User: The target is a bacterial glutaredoxin.

Target sequence: MSVRIMINKPILYTFPGNKYCQILEKYIKERNLDIEIISIYNIYCSNLEKDEVKEIFKKIGTETLPILKFNNKYYSEFNEIERILSKIDN

Starting binder: MSELARIFDMFEKFLEAVLKKEKPQEPVKEFVKLAEIQGVSEADKDVKEIMDRLRDIRDRPELSPEEVREKLQKILEIARKAKKEAEEAEQ

Computed backbone of the complex, before any changes:
Amino acid sequence: MSVRIMINKPILYTFPGNKYCQILEKYIKERNLDIEIISIYNIYCSNLEKDEVKEIFKKIGTETLPILKFNNKYYSEFNEIERILSKIDN
Amino acid sequence: MSELARIFDMFEKFLEAVLKKEKPQEPVKEFVKLAEIQGVSEADKDVKEIMDRLRDIRDRPELSPEEVREKLQKILEIARKAKKEAEEAEQ
Repeated sequence: MSVRIMINKPILYTFPGNKYCQILEKYIKERNLDIEIISIYNIYCSNLEKDEVKEIFKKIGTETLPILKFNNKYYSEFNEIERILSKIDN
Repeated sequence: MSELARIFDMFEKFLEAVLKKEKPQEPVKEFVKLAEIQGVSEADKDVKEIMDRLRDIRDRPELSPEEVREKLQKILEIARKAKKEAEEAEQ
């Protein structure tokens, strides 16, 4: 496996019971992608990260998950997230 | 861990965190909204009961923080039992 210089590891924000999150989490696990998966209920209840999630929802205009943070941008369209994950899966 | 067990684990962790809050009512309202947006299935009896009890808290703004915590503690007991049962069913 070649080493890539990734300053900011991609983050997939998820919620237990969301079917689209389950699909992406399975894909990431099966392909062993170097992507951080964060269930937002942990963030939502944390003083340190609660404001970040609220700012993400406000900026994107949706609270629907999954949301991918990649190269300091947020992606909320499922098909676009799939395409980005496929490109990461070299 | 099954998806059902993950849902009960989420309830447990949310409830443990909110019980520590000075003003627990607002986090409950926000959590219910978020769970509904995500389409979390309520086909499971315990998931439905937990959500219904959380909605009751949301719909009663007159409850004091202490009254909310008492109700949340009971919900936490339900979530813990349901999580254990869901984990045992995987074996």

Model: All structures and binding changes here are predictions, not measurements.

User: What do Phe31Tyr and Val40Met do together? Binder Phe31 grazes target Phe15, Tyr41 and Tyr44, while binder Val40 rests on target Phe15 and Gly17.

Model: Predicted affinity decreases sharply, and no reliable pose emerges. The larger side chains may crowd target Phe15, but their effects cannot be separated.

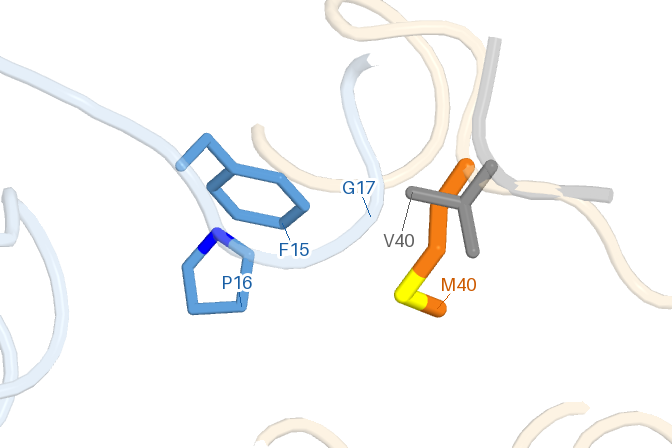
Val40Met near target Phe15 and Gly17, with the old side chain gray, the new orange and target residues blue. These views use one predicted model apiece and draw its polar contacts as dashes; some don't hold up in repeat predictions, and the text doesn't count them.

User: What about Lys21Glu? This binder loop lysine has no lasting target contact.

Model: The substitution is computed to be highly unfavorable. The binder cannot be placed with confidence, and the contacts do not explain why.

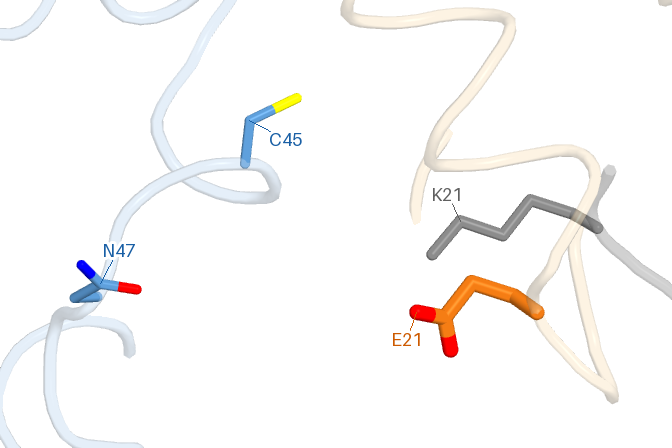
Lys21Glu near target Cys45 and Asn47.

User: And Glu3Tyr with Met10Phe? In the binder's first helix, Glu3 touches target Gly17 and Gln22, hydrogen-bonding to the glycine's backbone. Met10 lies against target Phe15, Pro16 and Tyr41.

Model: This variant is expected to be a much weaker binder than the running best, still the starting design. Its pose is uncertain; either ring may be too bulky here.

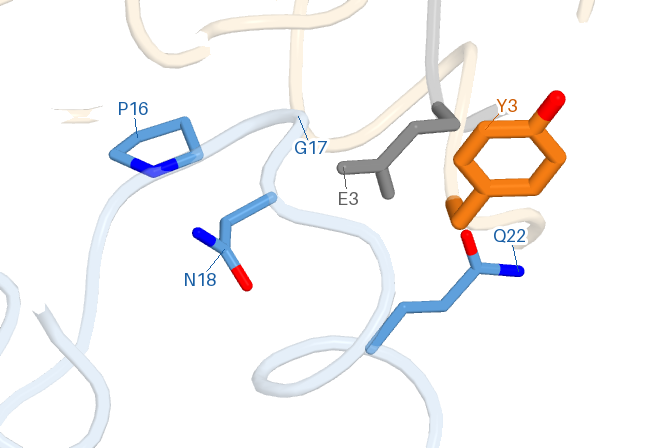
Glu3Tyr near target Gly17 and Gln22.

User: How does Ile7Met fare? The isoleucine sits against target Pro16 and Gly17.

Model: It is predicted to impair binding. Methionine keeps only target Gly17, against which binder Glu3 stops packing. The branched isoleucine probably fits this loop better.

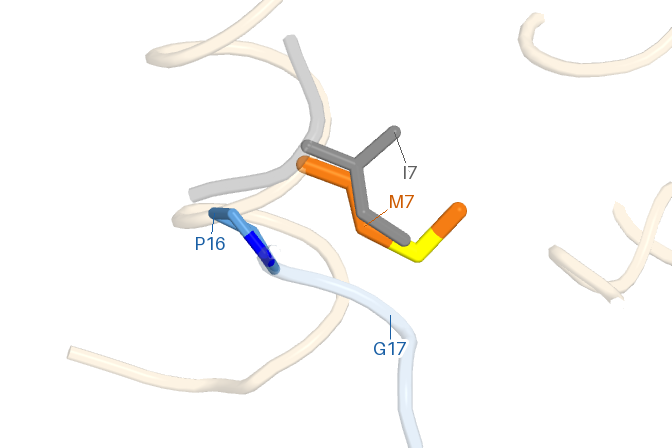
Ile7Met beside target Pro16 and Gly17.

User: What of Pro27Val, in the binder's second helix? The proline just brushes target Tyr44.

Model: Predicted affinity is about the same, so proline stays. Valine makes no persistent contact, although binder Leu34 gains target Tyr44. The position seems peripheral.

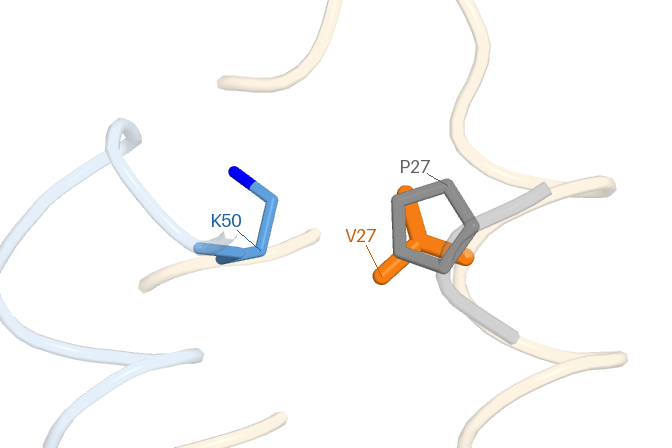
Pro27Val near target Lys50.

User: And Glu30Phe? The glutamate hydrogen-bonds to target Tyr44 and forms a salt bridge with target Lys54.

Model: This is computed to be roughly neutral and is not kept. Phenylalanine leans on target Tyr44, perhaps offsetting the lost polar interactions.

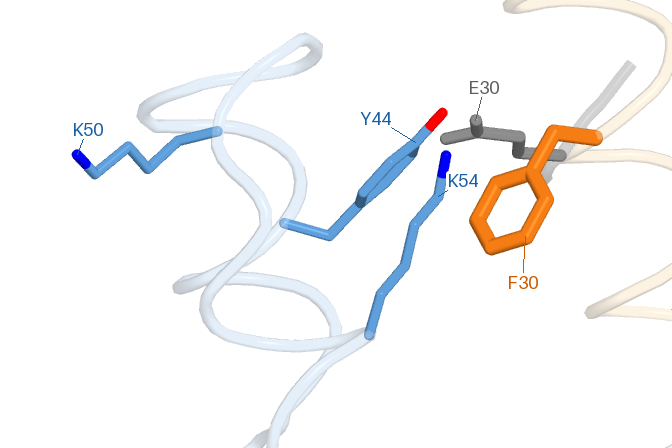
Glu30Phe near target Tyr44 and Lys54.

User: What happens with Lys21Ser and Gln38Tyr? Binder Lys21 lacks a steady partner. Binder Gln38 touches target Phe15 and Leu65, and hydrogen-bonds to target Asn18 and the backbone of Glu63 and Leu65.

Model: The pair is predicted to destabilize the complex greatly, leaving no dependable pose. Tyrosine probably cannot reproduce the amide's hydrogen bonds, though serine may also contribute.

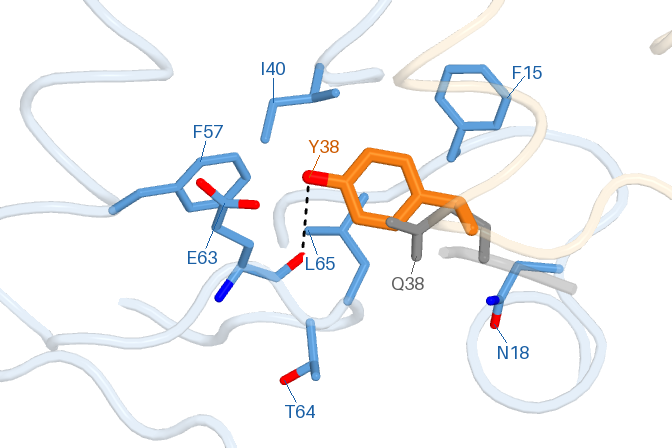
Gln38Tyr among target Phe15, Asn18, Glu63 and Leu65.

User: And Phe14Met with Phe31Asp? Binder Phe14 skims target Cys45, and Phe31 skims target Phe15, Tyr41 and Tyr44.

Model: Predicted affinity decreases. Met14 settles against target Tyr41, Asp31 hardly reaches it, and binder Leu34 loses target Phe57. A charge among aromatic rings may be costly, but neither substitution is isolated.

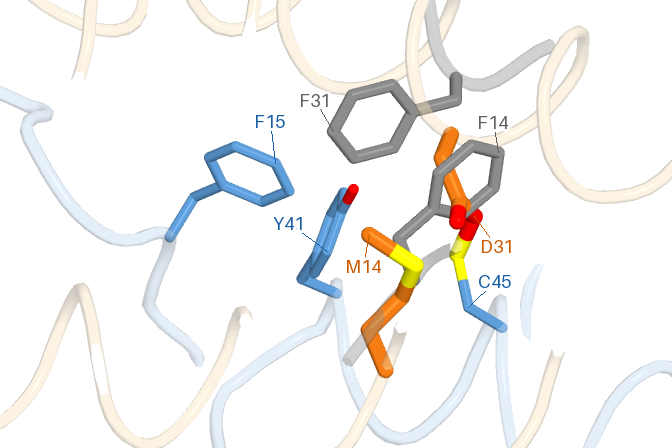
Phe14Met and Phe31Asp near target Phe15, Tyr41 and Cys45.

User: What does Glu3Arg do, given the glutamate's contacts with target Gly17 and Gln22?

Model: The variant is expected to be a weaker binder. Arginine retains target Gln22 but loses Gly17, plausibly because its side chain cannot accept a backbone hydrogen bond.

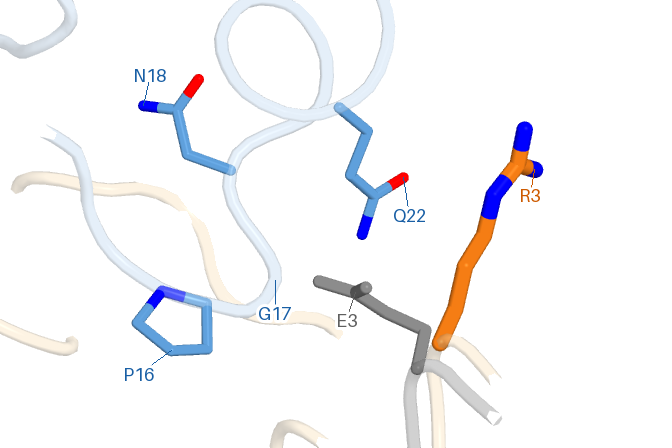
Glu3Arg beside target Gly17 and Gln22.

User: How about Glu30Gln with Gln38Glu? Binder Glu30 engages target Tyr44 and Lys54; Gln38 bonds to target Asn18, Glu63 and Leu65.

Model: Together they are predicted to impair binding severely, with no trustworthy pose. Glutamate at 38 cannot donate hydrogen bonds as glutamine does, though losing the salt bridge at 30 could also matter.

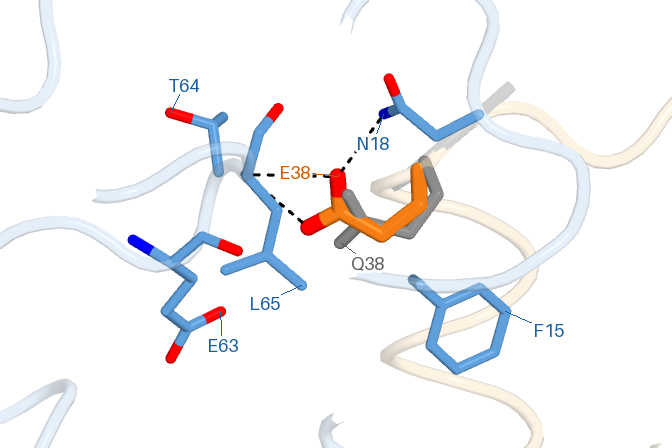
Gln38Glu near target Asn18, Glu63 and Leu65.

User: And Lys33Asn? The lysine only grazes target Glu63.

Model: Predicted affinity is essentially unchanged, and the starting design remains the running best. Asparagine finds no regular partner, suggesting that the original contact matters little.

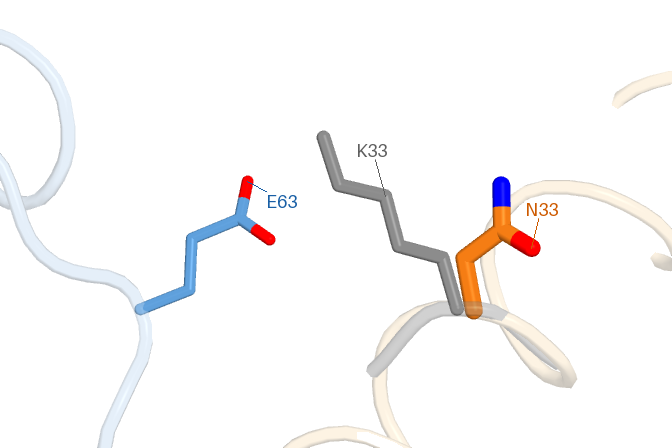
Lys33Asn near target Glu63.

User: What about Lys21Val, replacing the binder's unengaged loop lysine?

Model: It is computed to make little difference and is not adopted. Valine likewise makes no lasting contact, so the positive charge appears dispensable.

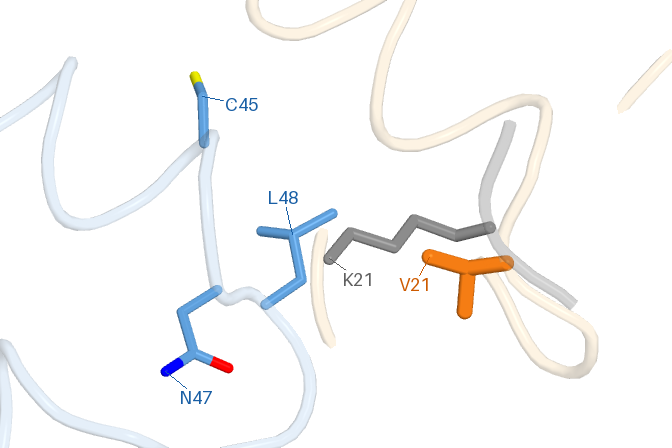
Lys21Val near target Cys45, Asn47 and Leu48.

User: And Ala35Phe? This alanine in the binder's second helix rests on target Phe15.

Model: The substitution is predicted to improve binding, and the variant becomes the running best. Phe35 also meets target Phe15, while binder Ile37 gains target Thr64. The larger ring probably buries more hydrophobic surface.

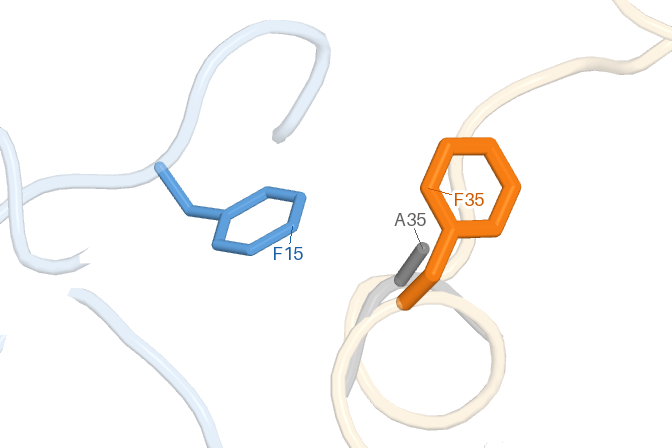
Ala35Phe beside target Phe15.

User: What do Arg6Lys and Phe35Gln do to that design? Binder Arg6 forms a salt bridge with target Glu25, and Phe35 touches target Phe15.

Model: They are computed to be strongly unfavorable. Both contacts persist and binder Glu3 gains a hydrogen bond to target Gln22, but binder Ile37 loses target Thor64. Polar glutamine may cover the target's ring poorly, and lysine may share the blame.

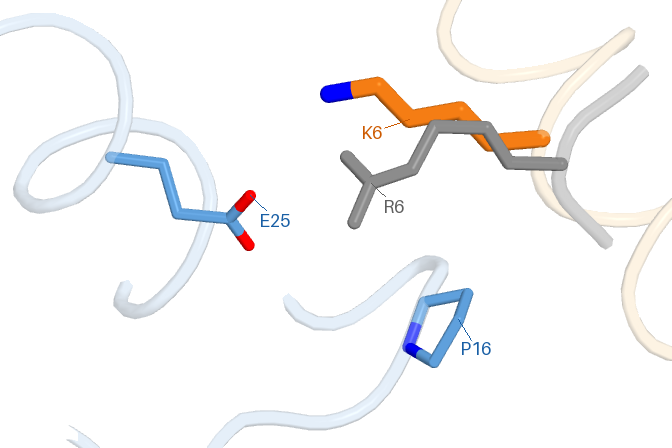
Arg6Lys near target Pro16 and Glu25.

User: And Met10Glu with Lys21Glu? Binder Met10 lies against target Phe15, Pro16 and Tyr41; the lysine has no steady contact.

Model: Predicted affinity increases, and both join Phe35 in the running best. Glu10 gives up target Phe15, keeps Pro16 and Tyr41, and hydrogen-bonds to target Ser39. Glu21 touches target Cys45 and hydrogen-bonds to the side chain and backbone of target Ser46. Target Tyr41 trades binder Asp9 and Lys13 for Phe11 and Phe14, and binder Arg6 gains target Pro16.

Serine hydroxyls suit carboxylates, which may explain the gain. Since Lys21Glu alone is computed to be highly unfavorable in the starting design, its effect seems to depend on Glu10, Phe35 or both.

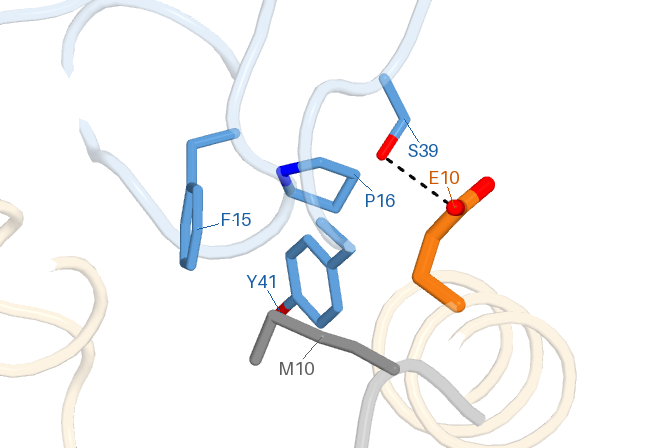
Met10Glu among target Phe15, Pro16, Ser39 and Tyr41.

User: What about Arg6Lys alone? The arginine now touches target Pro16 as well as Glu25.

Model: It is predicted to destabilize the complex markedly. Lysine keeps the salt bridge but loses target Pro16. Binder Glu10 stops packing against target Ser39, and binder Phe14 loses target Asn42 and Cys45. Arginine's broad, flat end apparently supplies a fit that charge alone cannot.

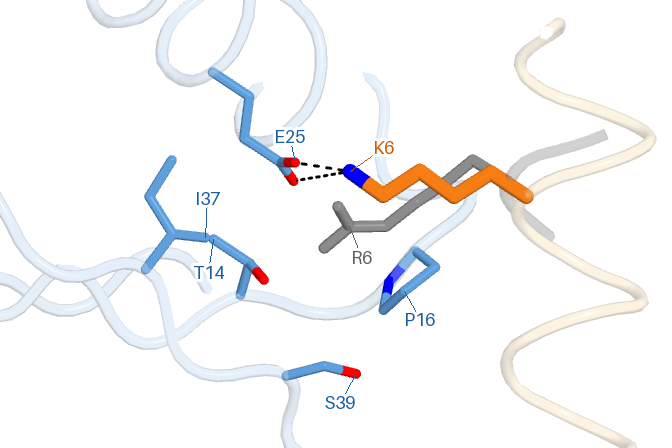
Arg6Lys near target Pro16, Glu25 and Ser39.

User: And Gln38Val with Val40Lys? Both original residues touch target Phe15. The glutamine also bonds to target Asn18 and Glu63, and the valine meets target Gly17.

Model: This variant is expected to be a far weaker binder, and its placement is unresolved. Losing the amide or putting a charge beside target Phe15 could each be responsible.

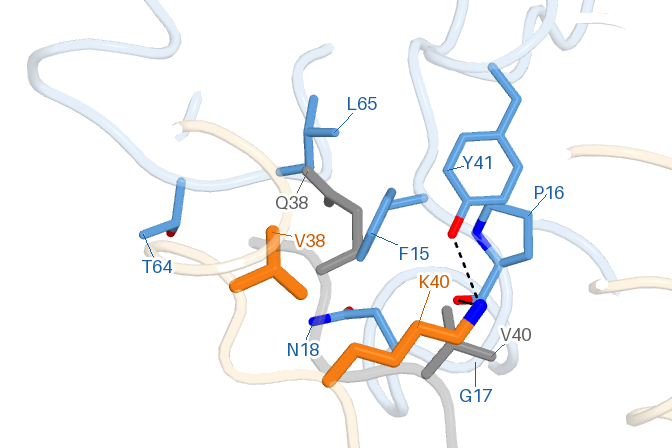
Gln38Val and Val40Lys near target Phe15, Gly17 and Asn18.

User: How does Lys13Ser fare? In the running best, this lysine has no persistent target contact.

Model: Predicted affinity decreases steeply. Serine brushes target Asn42 and Cys45, which binder Phe14 loses. Binder Glu10 stops packing against target Ser39 and bonds to Asn42, while binder Ala17 and Pro27 reach target Tyr44. The cost may come indirectly from this rearrangement.

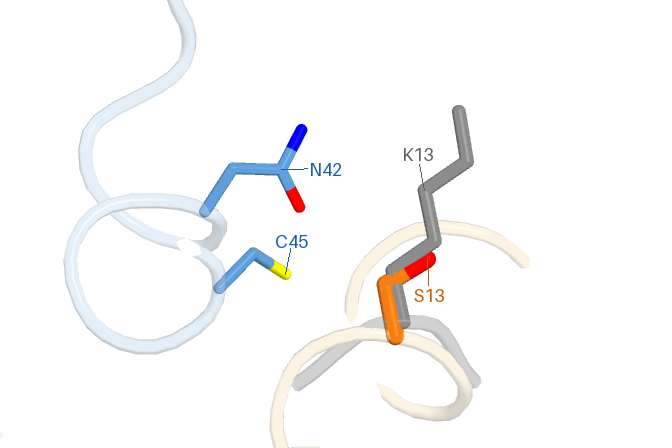
Lys13Ser near target Asn42 and Cys45.

User: What about Arg6Asn with Phe11Ile? Binder Arg6 engages target Pro16 and Glu25, and Phe11 rests on target Tyr41.

Model: The pair is computed to be very unfavorable. The salt bridge disappears, Asn6 only skims target Pro16, and Ile11 scarcely reaches target Tyr41. Binder Glu10, Glu21 and Phe14 also lose contacts, while binder Lys33 and Leu34 gain some. The smaller side chains probably loosen the first helix's hold, though their shares are unknown.

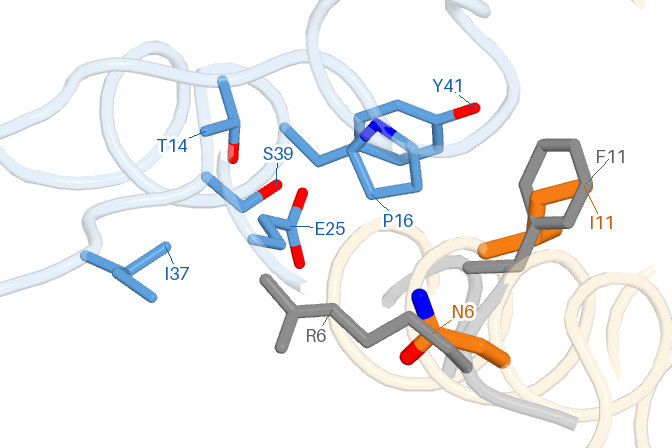
Arg6Asn and Phe11Ile near target Pro16, Glu25 and Tyr41.

User: Which design is best overall, and what does this target want?

Model: The best carries Met10Glu, Lys21Glu and Ala35Phe, and is expected to be a much stronger binder than the starting design.

Final sequence: MSELARIFDEFEKFLEAVLKEEKPQEPVKEFVKLFEIQGVSEADKDVKEIMDRLRDIRDRPELSPEEVREKLQKILEIARKAKKEAEEAEQ

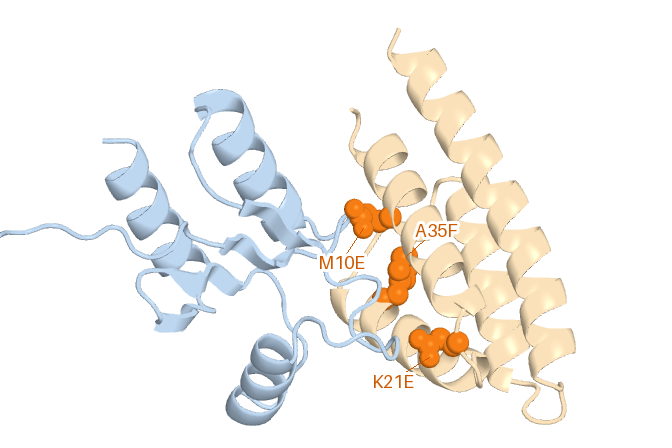
The final complex, with the target pale blue, the binder pale orange and the substituted side chains as orange spheres.

The predictions favor hydrophobic cover for target Phe15, from binder Phe31, Leu34, Val40 and an aromatic ring at 35. Beside them, binder position 38 appears to need glutamine's amide for target Asn18 and the Glu63 backbone.

Along the binder's first helix, they favor glutamate at 3, branched isoleucine at 7, and arginine at 6 for target Pro16 and Glu25, with phenylalanines at 11 and 14 against target Tyr41. Glutamates at 10 and 21 are favored together, alongside Phe35, reaching target Ser39 and Ser46.

They argue against replacing binder Arg6 even with lysine, shortening Lys13 to serine, or adding Glu21 alone. Changes at 31, 38 and 40 also look risky, though that evidence comes only from paired substitutions. Binder positions 27, 30 and 33 appear more tolerant, at least in the starting design.